# Nanobody variants against a fungal glutathione S-transferase kappa

Target, glutathione S-transferase kappa from Sordariomycetes (possibly a single domain): MPPPKINLFFDIVSPFAYEAFHIIKHNVTFEGVELTLTPMFLGGLLKACGNSPPVFIKNKAKWITVERLRWARLFDIPMHDELVANFPPNTMHTMRALALIPQQDQEQLSRVVERLFHEFFVNRKAIETQEVFGPILREVLAGETAESVIQQADTEGKTALKINTDKAFETGAFGTPWFVCTTSDGKTDSFWGVDHLGQVADFLSLERVVPSRAWRAIM

Starting nanobody: QVQLVESGGGLVQPGGSLRLSCAASGFPVSKAFLTWVRQAPGKGPEWIADIYDKGEIDRDDSTKGRFTISRDNAKNTLYLQMTSLKPEDTALYYCTALLLDPTTDLPIAVYRGPGTQVTVSS

A model of the two together, with the target as the first chain:
């Protein structure tokens, strides 16, 4: 039987995508899961859905600054108390570069994504800038591969990111994190949001291991 | 063995026309996302136009009235028809192919041709 699978559609801009990534990578609940990372552009997805960026919806910007910390603290996820001053930065160029990392090379993509999330949400670095994302690519990818990805981001990467974003929309996505999950026997379903990882675990027949106080009222 | 080979470049006077071809082998052009890119000396690469696997076209606004992307699935060839050429169009023009994983329909590989030189000069 193949392992259960999660395809995480994400944009580095999202603190909840960071939290979902971190939980799936580090919580024993998901140890046997094959995680696939698919970079997509949240701004493009929102436009396709006729949706507004969350930070421009009344009260929602304030909710995000509080709720991301609740989830981070609940699961012991490293996260700075403050977001970058220019939140949300335009991540399009960075996400175009990520989209060029071959999908079959998920280990390299995962290492780059982990570094970008950490620099963005823990160290408050400007991951949308070449000064920050360029060195990360060069550290993780082979030098020729890193330079090709950087050079091609706004040409071939533009197309690759659009394809990924359109795929997310086709599966029903309206935001990130978006999970397309496949059971070991081939059933597929989709979920949105870090707060639905319990339902993801149930769908994939995983034994949940959550912080002891997170669930007592629901269990 | 995936291969892309461009042809049709050359020297042309301002106001002239050229038709560039990109012959593909090793994959059907009807199953790929195809792109024309140009690169002038000392500048970064510049995206010109895409044609999608289903035939939808996306084009850069600065050249869209003068440059037309098309393909011929029977000849497995991508084209760029250029008209009203200007000296600033002088560049190496190359095609790219972005192939999809047949199971996921997501990008898996990128290929580039060696390019064909277009020089627009009096």
């Amino acid at each position: 039987m193949p392992p259960p699978k999660i395809n995480l559609f994400f944009d580095i801009v999202s603190p909840f995508a960071y939290e979902a990534f971190h939980i799936i990578k580090h919580n024993v609940t998901f140890e046997g899961v094959e995680l696939t990372l698919t970079p997509m552009f949240l701004g493009g997805l929102l436009k396709a859905c006729g949706n507004s960026p969350p930070v421009f919806i009344k009260n929602k910007a304030k909710w995000i600054t509080v709720e991301r910390l609740r989830w981070a603290r609940l699961f012991d996820i490293p996260m700075h108390d403050e977001l970058v001053a220019n939140f949300p930065p335009n991540t399009m160029h960075t996400m175009r570069a990520l989209a060029l990392i071959p999908q079959q090379d998920q280990e390299q993509l995962s290492r780059v994504v982990e570094r970008l999330f950490h620099e963005f949400f823990v160290n408050r670095k400007a991951i949308e800038t070449q000064e920050v994302f360029g060195p990360i690519l060069r550290e993780v990818l082979a030098g020729e591969t890193a330079e090709s990805v950087i050079q091609q981001a706004d040409t071939e990467g533009k197309t690759a990111l659009k394809i990924n974003t359109d795929k997310a929309f086709e599966t029903g996505a309206f935001g990130t994190p978006w999970f397309v999950c496949t059971t070991s026997d081939g059933k597929t379903d989709s979920f949105w949001g870090v707060d639905h990882l319990g339902q993801v675990a149930d769908f994939l027949s995983l034994e949940r291991v959550v912080p002891s106080r997170a669930w007592r009222a629901i269990m | 063995q995936v291969q892309l080979v461009e042809s049709g470049g050359g020297l042309v006077q301002p106001g002239g026309s050229l038709r560039l071809s990109c012959a593909a082998s090793g994959f059907p052009v009807s199953k790929a996302f195809l792109t024309w890119v140009r690169q002038a000396p000392g500048k970064g690469p510049e995206w010109i136009a895409d044609i999608y696997d289903k035939g939808e076209i996306d084009r850069d606004d600065s050249t869209k009235g003068r440059f037309t992307i098309s393909r011929d699935n029977a000849k497995n060839t991508l084209y760029l028809q250029m008209t009203s050429l200007k000296p600033e169009d002088t560049a190496l023009y190359y095609c790219t192919a972005l192939l999809l994983d047949p199971t996921t329909d997501l990008p898996i590989a990128v290929y580039r041709g060696p390019g064909t030189q277009v020089t627009v000069s009096s």

The site centres on a target helix carrying Glu156, Thr159, Ala160, Lys162, Ile163 and Lys167. All three binder CDRs meet this helix, while framework residues Val37, Pro45 and Trp47 cover the target's adjoining Thr155. CDR3 also reaches target Gln103 in a loop and Thr38 in a strand.

All structures and outcomes here are computed predictions, not measurements. Numbering is sequential along each chain and follows no antibody scheme. Each mutant is compared with its parent, the best design up to that point.

## T35I

Binder Thr35, in CDR1, only grazes target Thr159. With isoleucine there, predicted affinity is much higher, and the mutant becomes the parent.

Ile35 rests against target Glu156 and Thr159, which also gain hydrogen bonds from binder Thr96 and Trp47, respectively. The larger nonpolar side chain probably fills a gap and seats its neighbours against the helix.

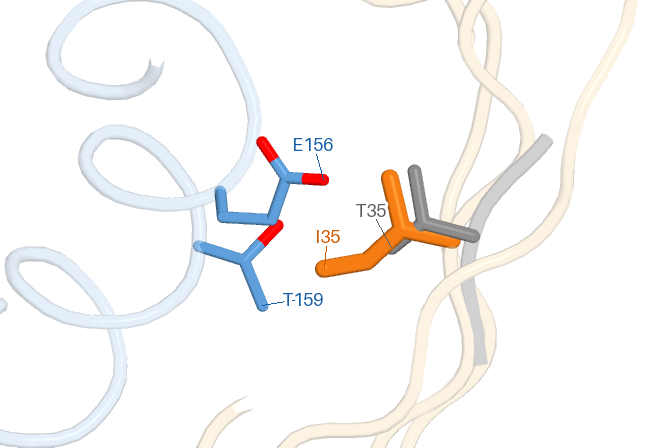
T35I beside target Glu156 and Thr159, with the old side chain gray, the new one orange and target residues blue. Only one of the repeated predictions is pictured each time, with dashes for its possible hydrogen bonds; only those that persist from model to model count as bonds in the text.

## D53N/E56K/V110K

In the parent, Asp53 has no stable partner, Glu56 forms a salt bridge with target Lys162, and Val110 lies against target Glu156. The mutant outperforms the parent in silico, and all three replacements are carried forward.

Asn53 remains unengaged. Lys56 pairs with target Asp166, and binder Asp50 picks up a salt bridge to Lys162. Lys110 contacts target Leu100 and Gln152 and hydrogen-bonds to Ser148 and Gln152. Either lysine could help, but this mutant cannot separate the effects.

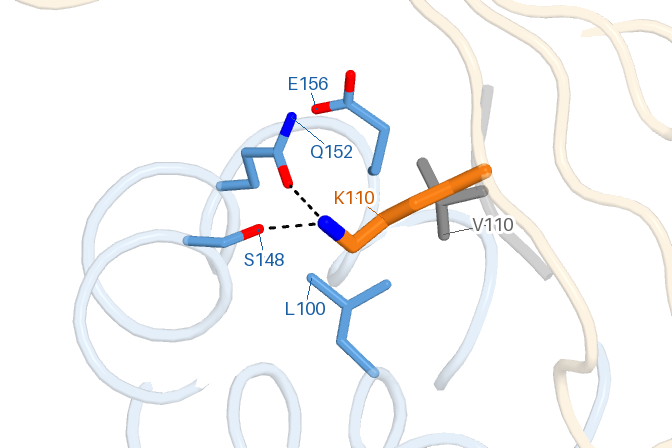
V110K with target Leu100, Ser148, Gln152 and Glu156.

## I35T/D101F/L106F

Binder Ile35 touches target Glu156 and Thr159, Asp101 hydrogen-bonds to target Gln103, and Leu106 touches target Thr36 and Gln103. Replacing all three is predicted to impair binding severely, so the parent stays.

No reliable pose emerges. Lost helix packing and crowding by two aromatic rings are both plausible causes.

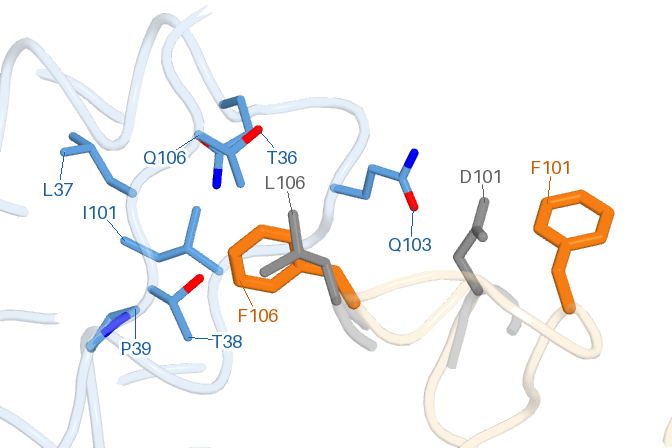
L106F and D101F overlaid on the parent's pose, near target Thr36, Thr38, Gln103 and Gln106.

## I35T/L98F/K110I

These replacements involve binder Ile35 on the helix, Leu98 on target Thr159 and Ala160, and Lys110 with its bonds to target Ser148 and Gln152. The result is a much poorer predicted binder and is dropped.

Phe98 spreads along the helix, but Thr35 scarcely reaches it and Ile110 meets only target Glu156. The pose shifts, and binder Val37 and Trp47 lose their packing on target Thr155. Broader contact at one position apparently cannot offset the losses.

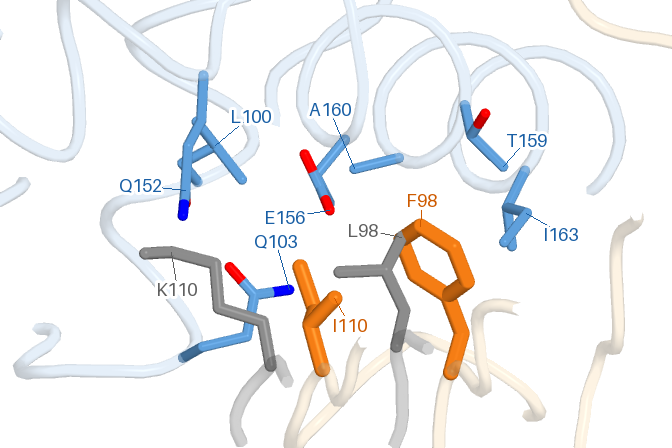
L98F and K110I amid target residues including Gln152, Glu156, Thr159, Ala160 and Ile163.

## K110A

Alanine alone now replaces binder Lys110, which reaches target Leu100, Ser148 and Gln152. Predicted affinity is lower, and lysine stays.

Ala110 merely brushes target Glu156, and binder Leu106 loses contact with target Gln103. This suggests that lysine's reach and hydrogen bonding contribute in their own right.

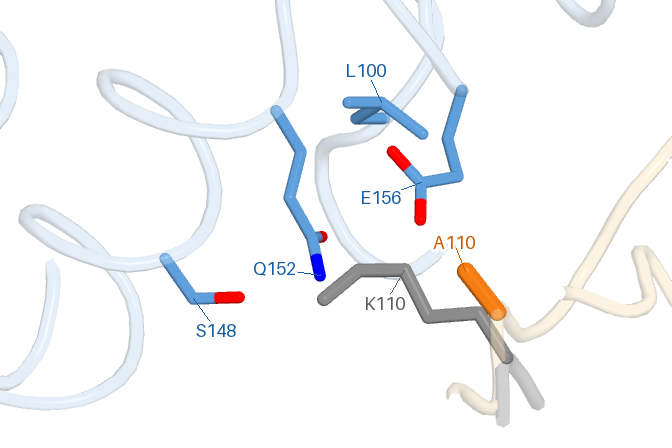
K110A with target Leu100, Ser148, Gln152 and Glu156.

## P107S

Binder Pro107 sits against target Leu100 and shares a backbone hydrogen bond with target Gln103. The serine mutant underperforms badly in silico and is set aside.

It cannot be placed confidently, so contacts offer no explanation. Proline's restricted backbone may hold CDR3 in a shape that fits the target loop.

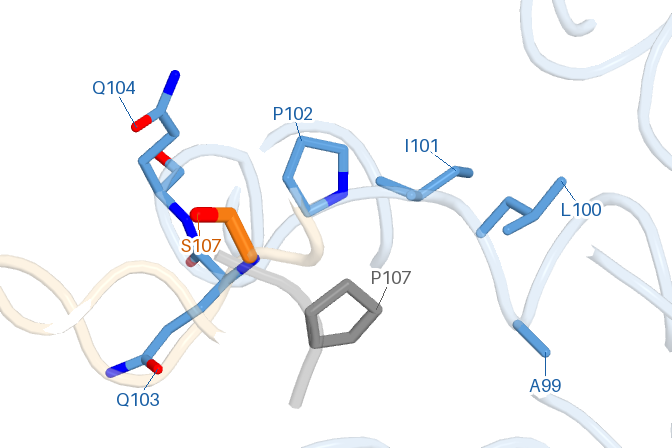
P107S overlaid on the parent's pose, beside target residues Ala99 to Gln104.

## L100R

The binder's own Leu100, in CDR3, leans on target Ile163. Arginine is predicted to improve binding, and this mutant becomes the parent.

Arg100 keeps that contact and adds a hydrogen bond to target Asn164. Its aliphatic stem likely stands in for leucine while its polar tip reaches the amide.

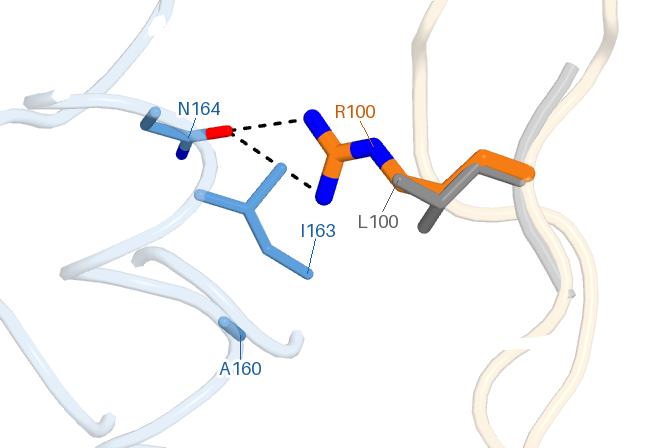
L100R with target Ala160, Ile163 and Asn164.

## D101R

Binder Asp101 lies against target Gln103 and hydrogen-bonds to it. After the charge reversal, predicted affinity is far lower, so aspartate is retained.

Arg101 only skims target Gln103 and Gln104. The pose moves, separating binder Arg100 from target Ile163 and Asn164. A long cation beside Arg100 may disturb the loop as well as forfeit the hydrogen bond.

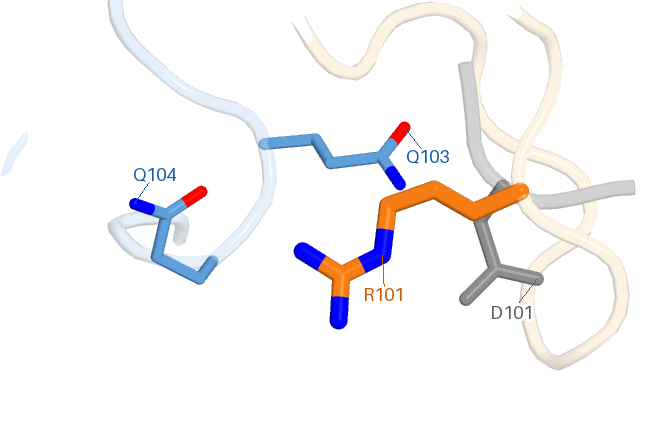
D101R with target Gln103 and Gln104.

## L106I

Binder Leu106 touches target Thr36, Gln103 and Gln106. Its isomer isoleucine gives a poorer predicted binder and is not kept.

Ile106 contacts target Thr38 and Gln103, while binder Arg100 loses its hold on the helix. Branching nearer the backbone may reposition CDR3.

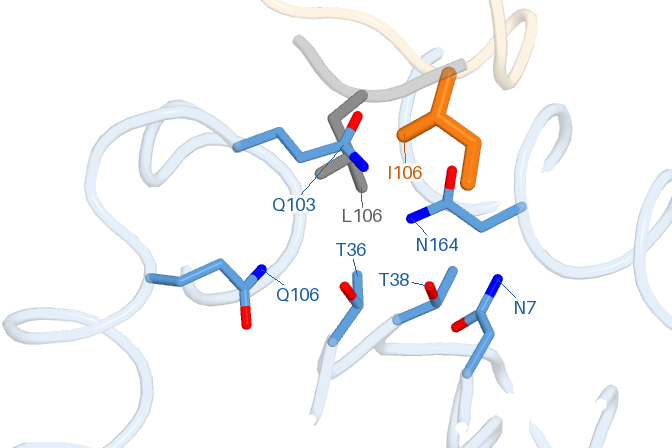
L106I amid target residues including Thr36, Thr38, Gln103 and Gln106.

## R100S

Serine replaces binder Arg100, which engages target Ile163 and Asn164. The mutant underperforms in silico, leaving the parent in place.

Ser100 has no lasting contact and is probably too short to reach the helix. Binder Leu106 and Pro107 gain helix contacts, but Thr104 loses its hydrogen bond to target Gln103.

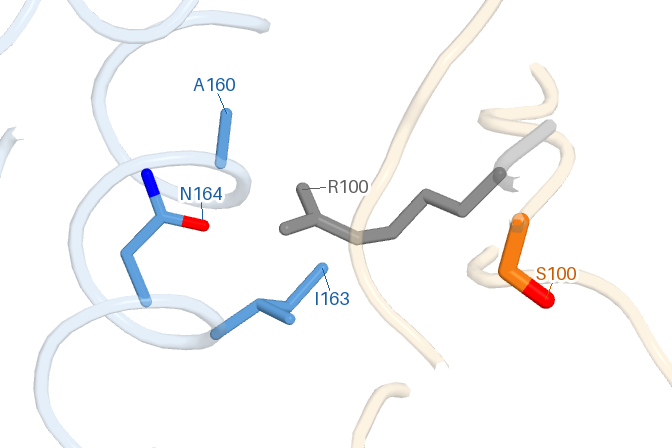
R100S with target Ala160, Ile163 and Asn164.

## R100L/D101N/K110I

Each binder residue replaced here makes hydrogen bonds: Arg100 to target Asn164, Asp101 to target Gln103, and Lys110 to target Ser148 and Gln152. Predicted affinity is much lower, and the set is discarded.

Leu100 and Ile110 of the binder make only glancing contact, and Asn101 finds no steady partner. The combined loss of polar anchors is the likely cause.

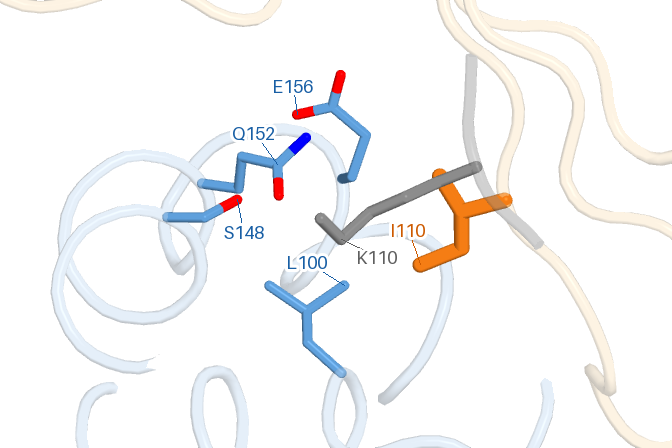
K110I with target Leu100, Ser148, Gln152 and Glu156.

## D58P

Binder Asp58, in CDR2, rests against target Lys162 and forms a salt bridge with it. Proline is predicted to impair binding greatly and is rejected.

There is no dependable pose to inspect. Proline removes both the charge and a backbone hydrogen-bond donor, which may distort this segment.

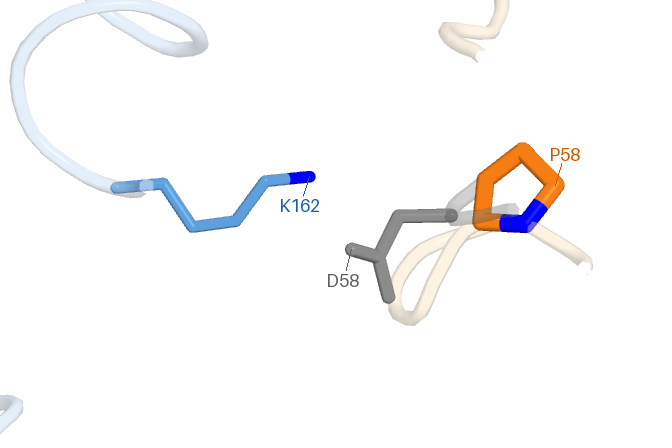
D58P overlaid on the parent's pose, beside target Lys162.

## D58A

The same binder aspartate, paired with target Lys162, now becomes alanine. This is a poorer predicted binder than the parent, so Asp58 stays.

Ala58 hardly reaches the lysine, suggesting that the salt bridge matters. The larger penalty with proline may reflect an added backbone cost.

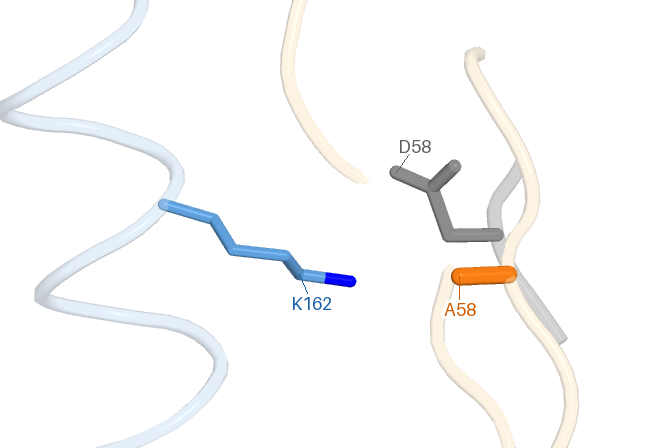
D58A with target Lys162.

## R100Y/D101L/K110L

Binder Arg100, Asp101 and Lys110, whose target partners include Asn164, Gln103 and Gln152 respectively, give way to more hydrophobic residues. In silico the mutant underperforms by a wide margin, and it is dropped.

Tyr100 touches target Ile163, Leu101 target Gln103, and Leu110 target Glu156, all without hydrogen bonds. Packing alone seems insufficient, though no single replacement can be blamed.

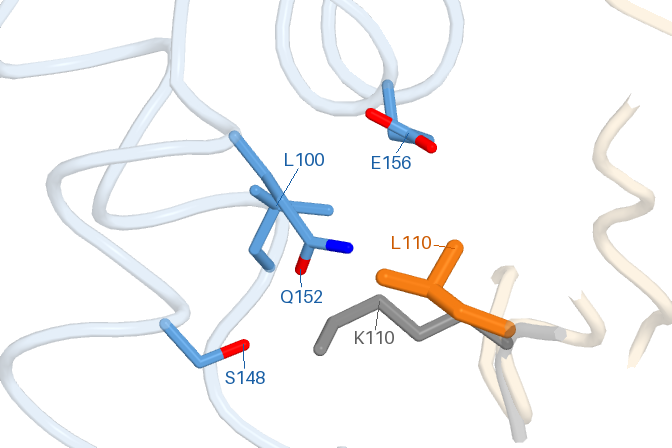
K110L with target Leu100, Ser148, Gln152 and Glu156.

## L98E

Binder Leu98 covers target Glu156, Thr159 and Ala160. With glutamate, predicted affinity is far lower, and leucine is kept.

Glu98 just grazes target Ala160, and binder Lys110 loses its bond to target Ser148. A carboxylate is probably costly to bury here, especially near the target's Glu156.

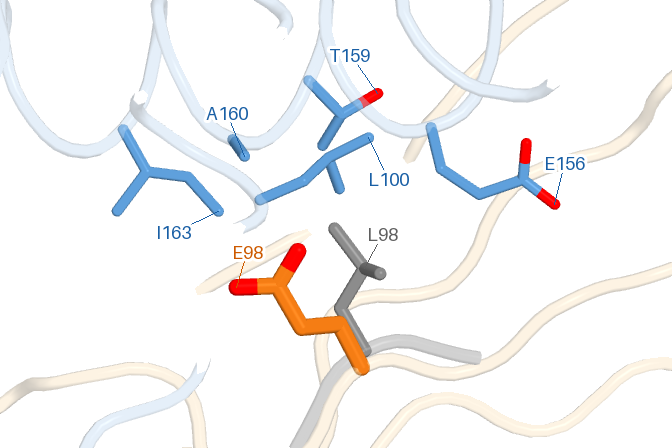
L98E with target Leu100, Glu156, Thr159, Ala160 and Ile163.

## L106V

Valine replaces binder Leu106, which spans target Thr36, Gln103 and Gln106. The replacement is predicted to impair binding and is not adopted.

Val106 retains only target Gln103, on which binder Asp101 and Ile108 no longer pack. As with isoleucine, a beta-branched side chain seems to lack leucine's fit.

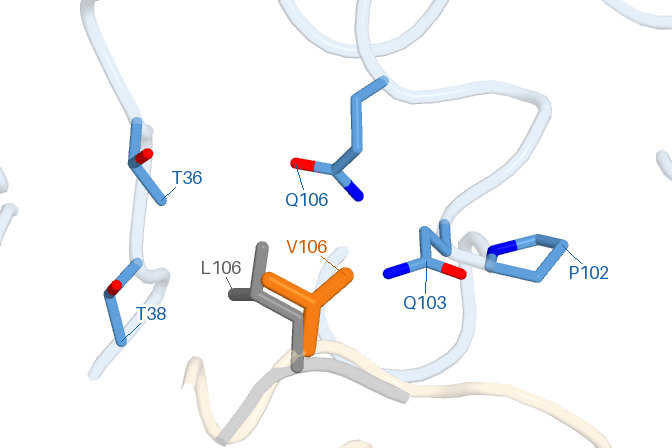
L106V with target Thr36, Thr38, Pro102, Gln103 and Gln106.

## T35I/D53N/E56K/L100R/V110K

The best design overall is the parent established by L100R, a far better predicted binder than the start, with a confidently modelled interface.

Final nanobody: QVQLVESGGGLVQPGGSLRLSCAASGFPVSKAFLIWVRQAPGKGPEWIADIYNKGKIDRDDSTKGRFTISRDNAKNTLYLQMTSLKPEDTALYYCTALLRDPTTDLPIAKYRGPGTQVTVSS

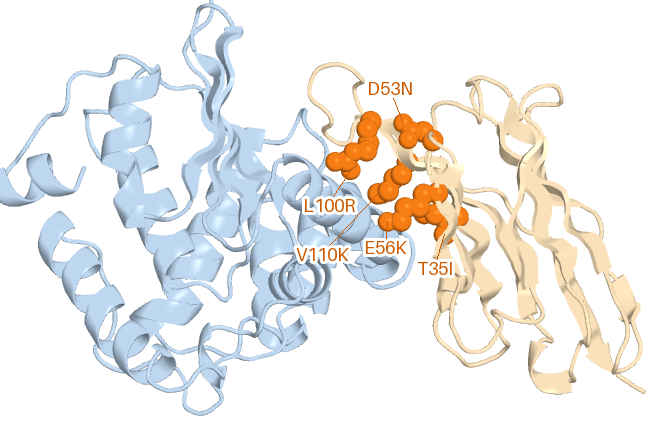
The final complex, with the target pale blue, the binder pale orange and side chains that differ from the start as orange spheres.

## What this target wants from a binder

The predictions favor a nonpolar core over target Thr155 to Ala160, supplied by binder Ile35 and Leu98 alongside Val37, Pro45 and Trp47. Isoleucine at 35 gives the one large gain traceable to a single replacement.

Around that core, they favor charged side chains that reach specific target partners: binder Asp58 to Lys162, Arg100 to Asn164, Asp101 to Gln103, and Lys110 to Ser148 and Gln152. Binder Lys56 pairs with target Asp166, but neither it nor Asn53 is tested alone. Beside the target's Gln103 loop, the preferred binder residues are Leu106 and Pro107.

In the binder, the predictions argue against an acid at 98, proline at 58, arginine at 101, beta-branching at 106 and serine at 107. They also disfavor shortening the side chains at 58, 100 or 110, or exchanging the polar CDR3 anchors together for hydrophobic ones.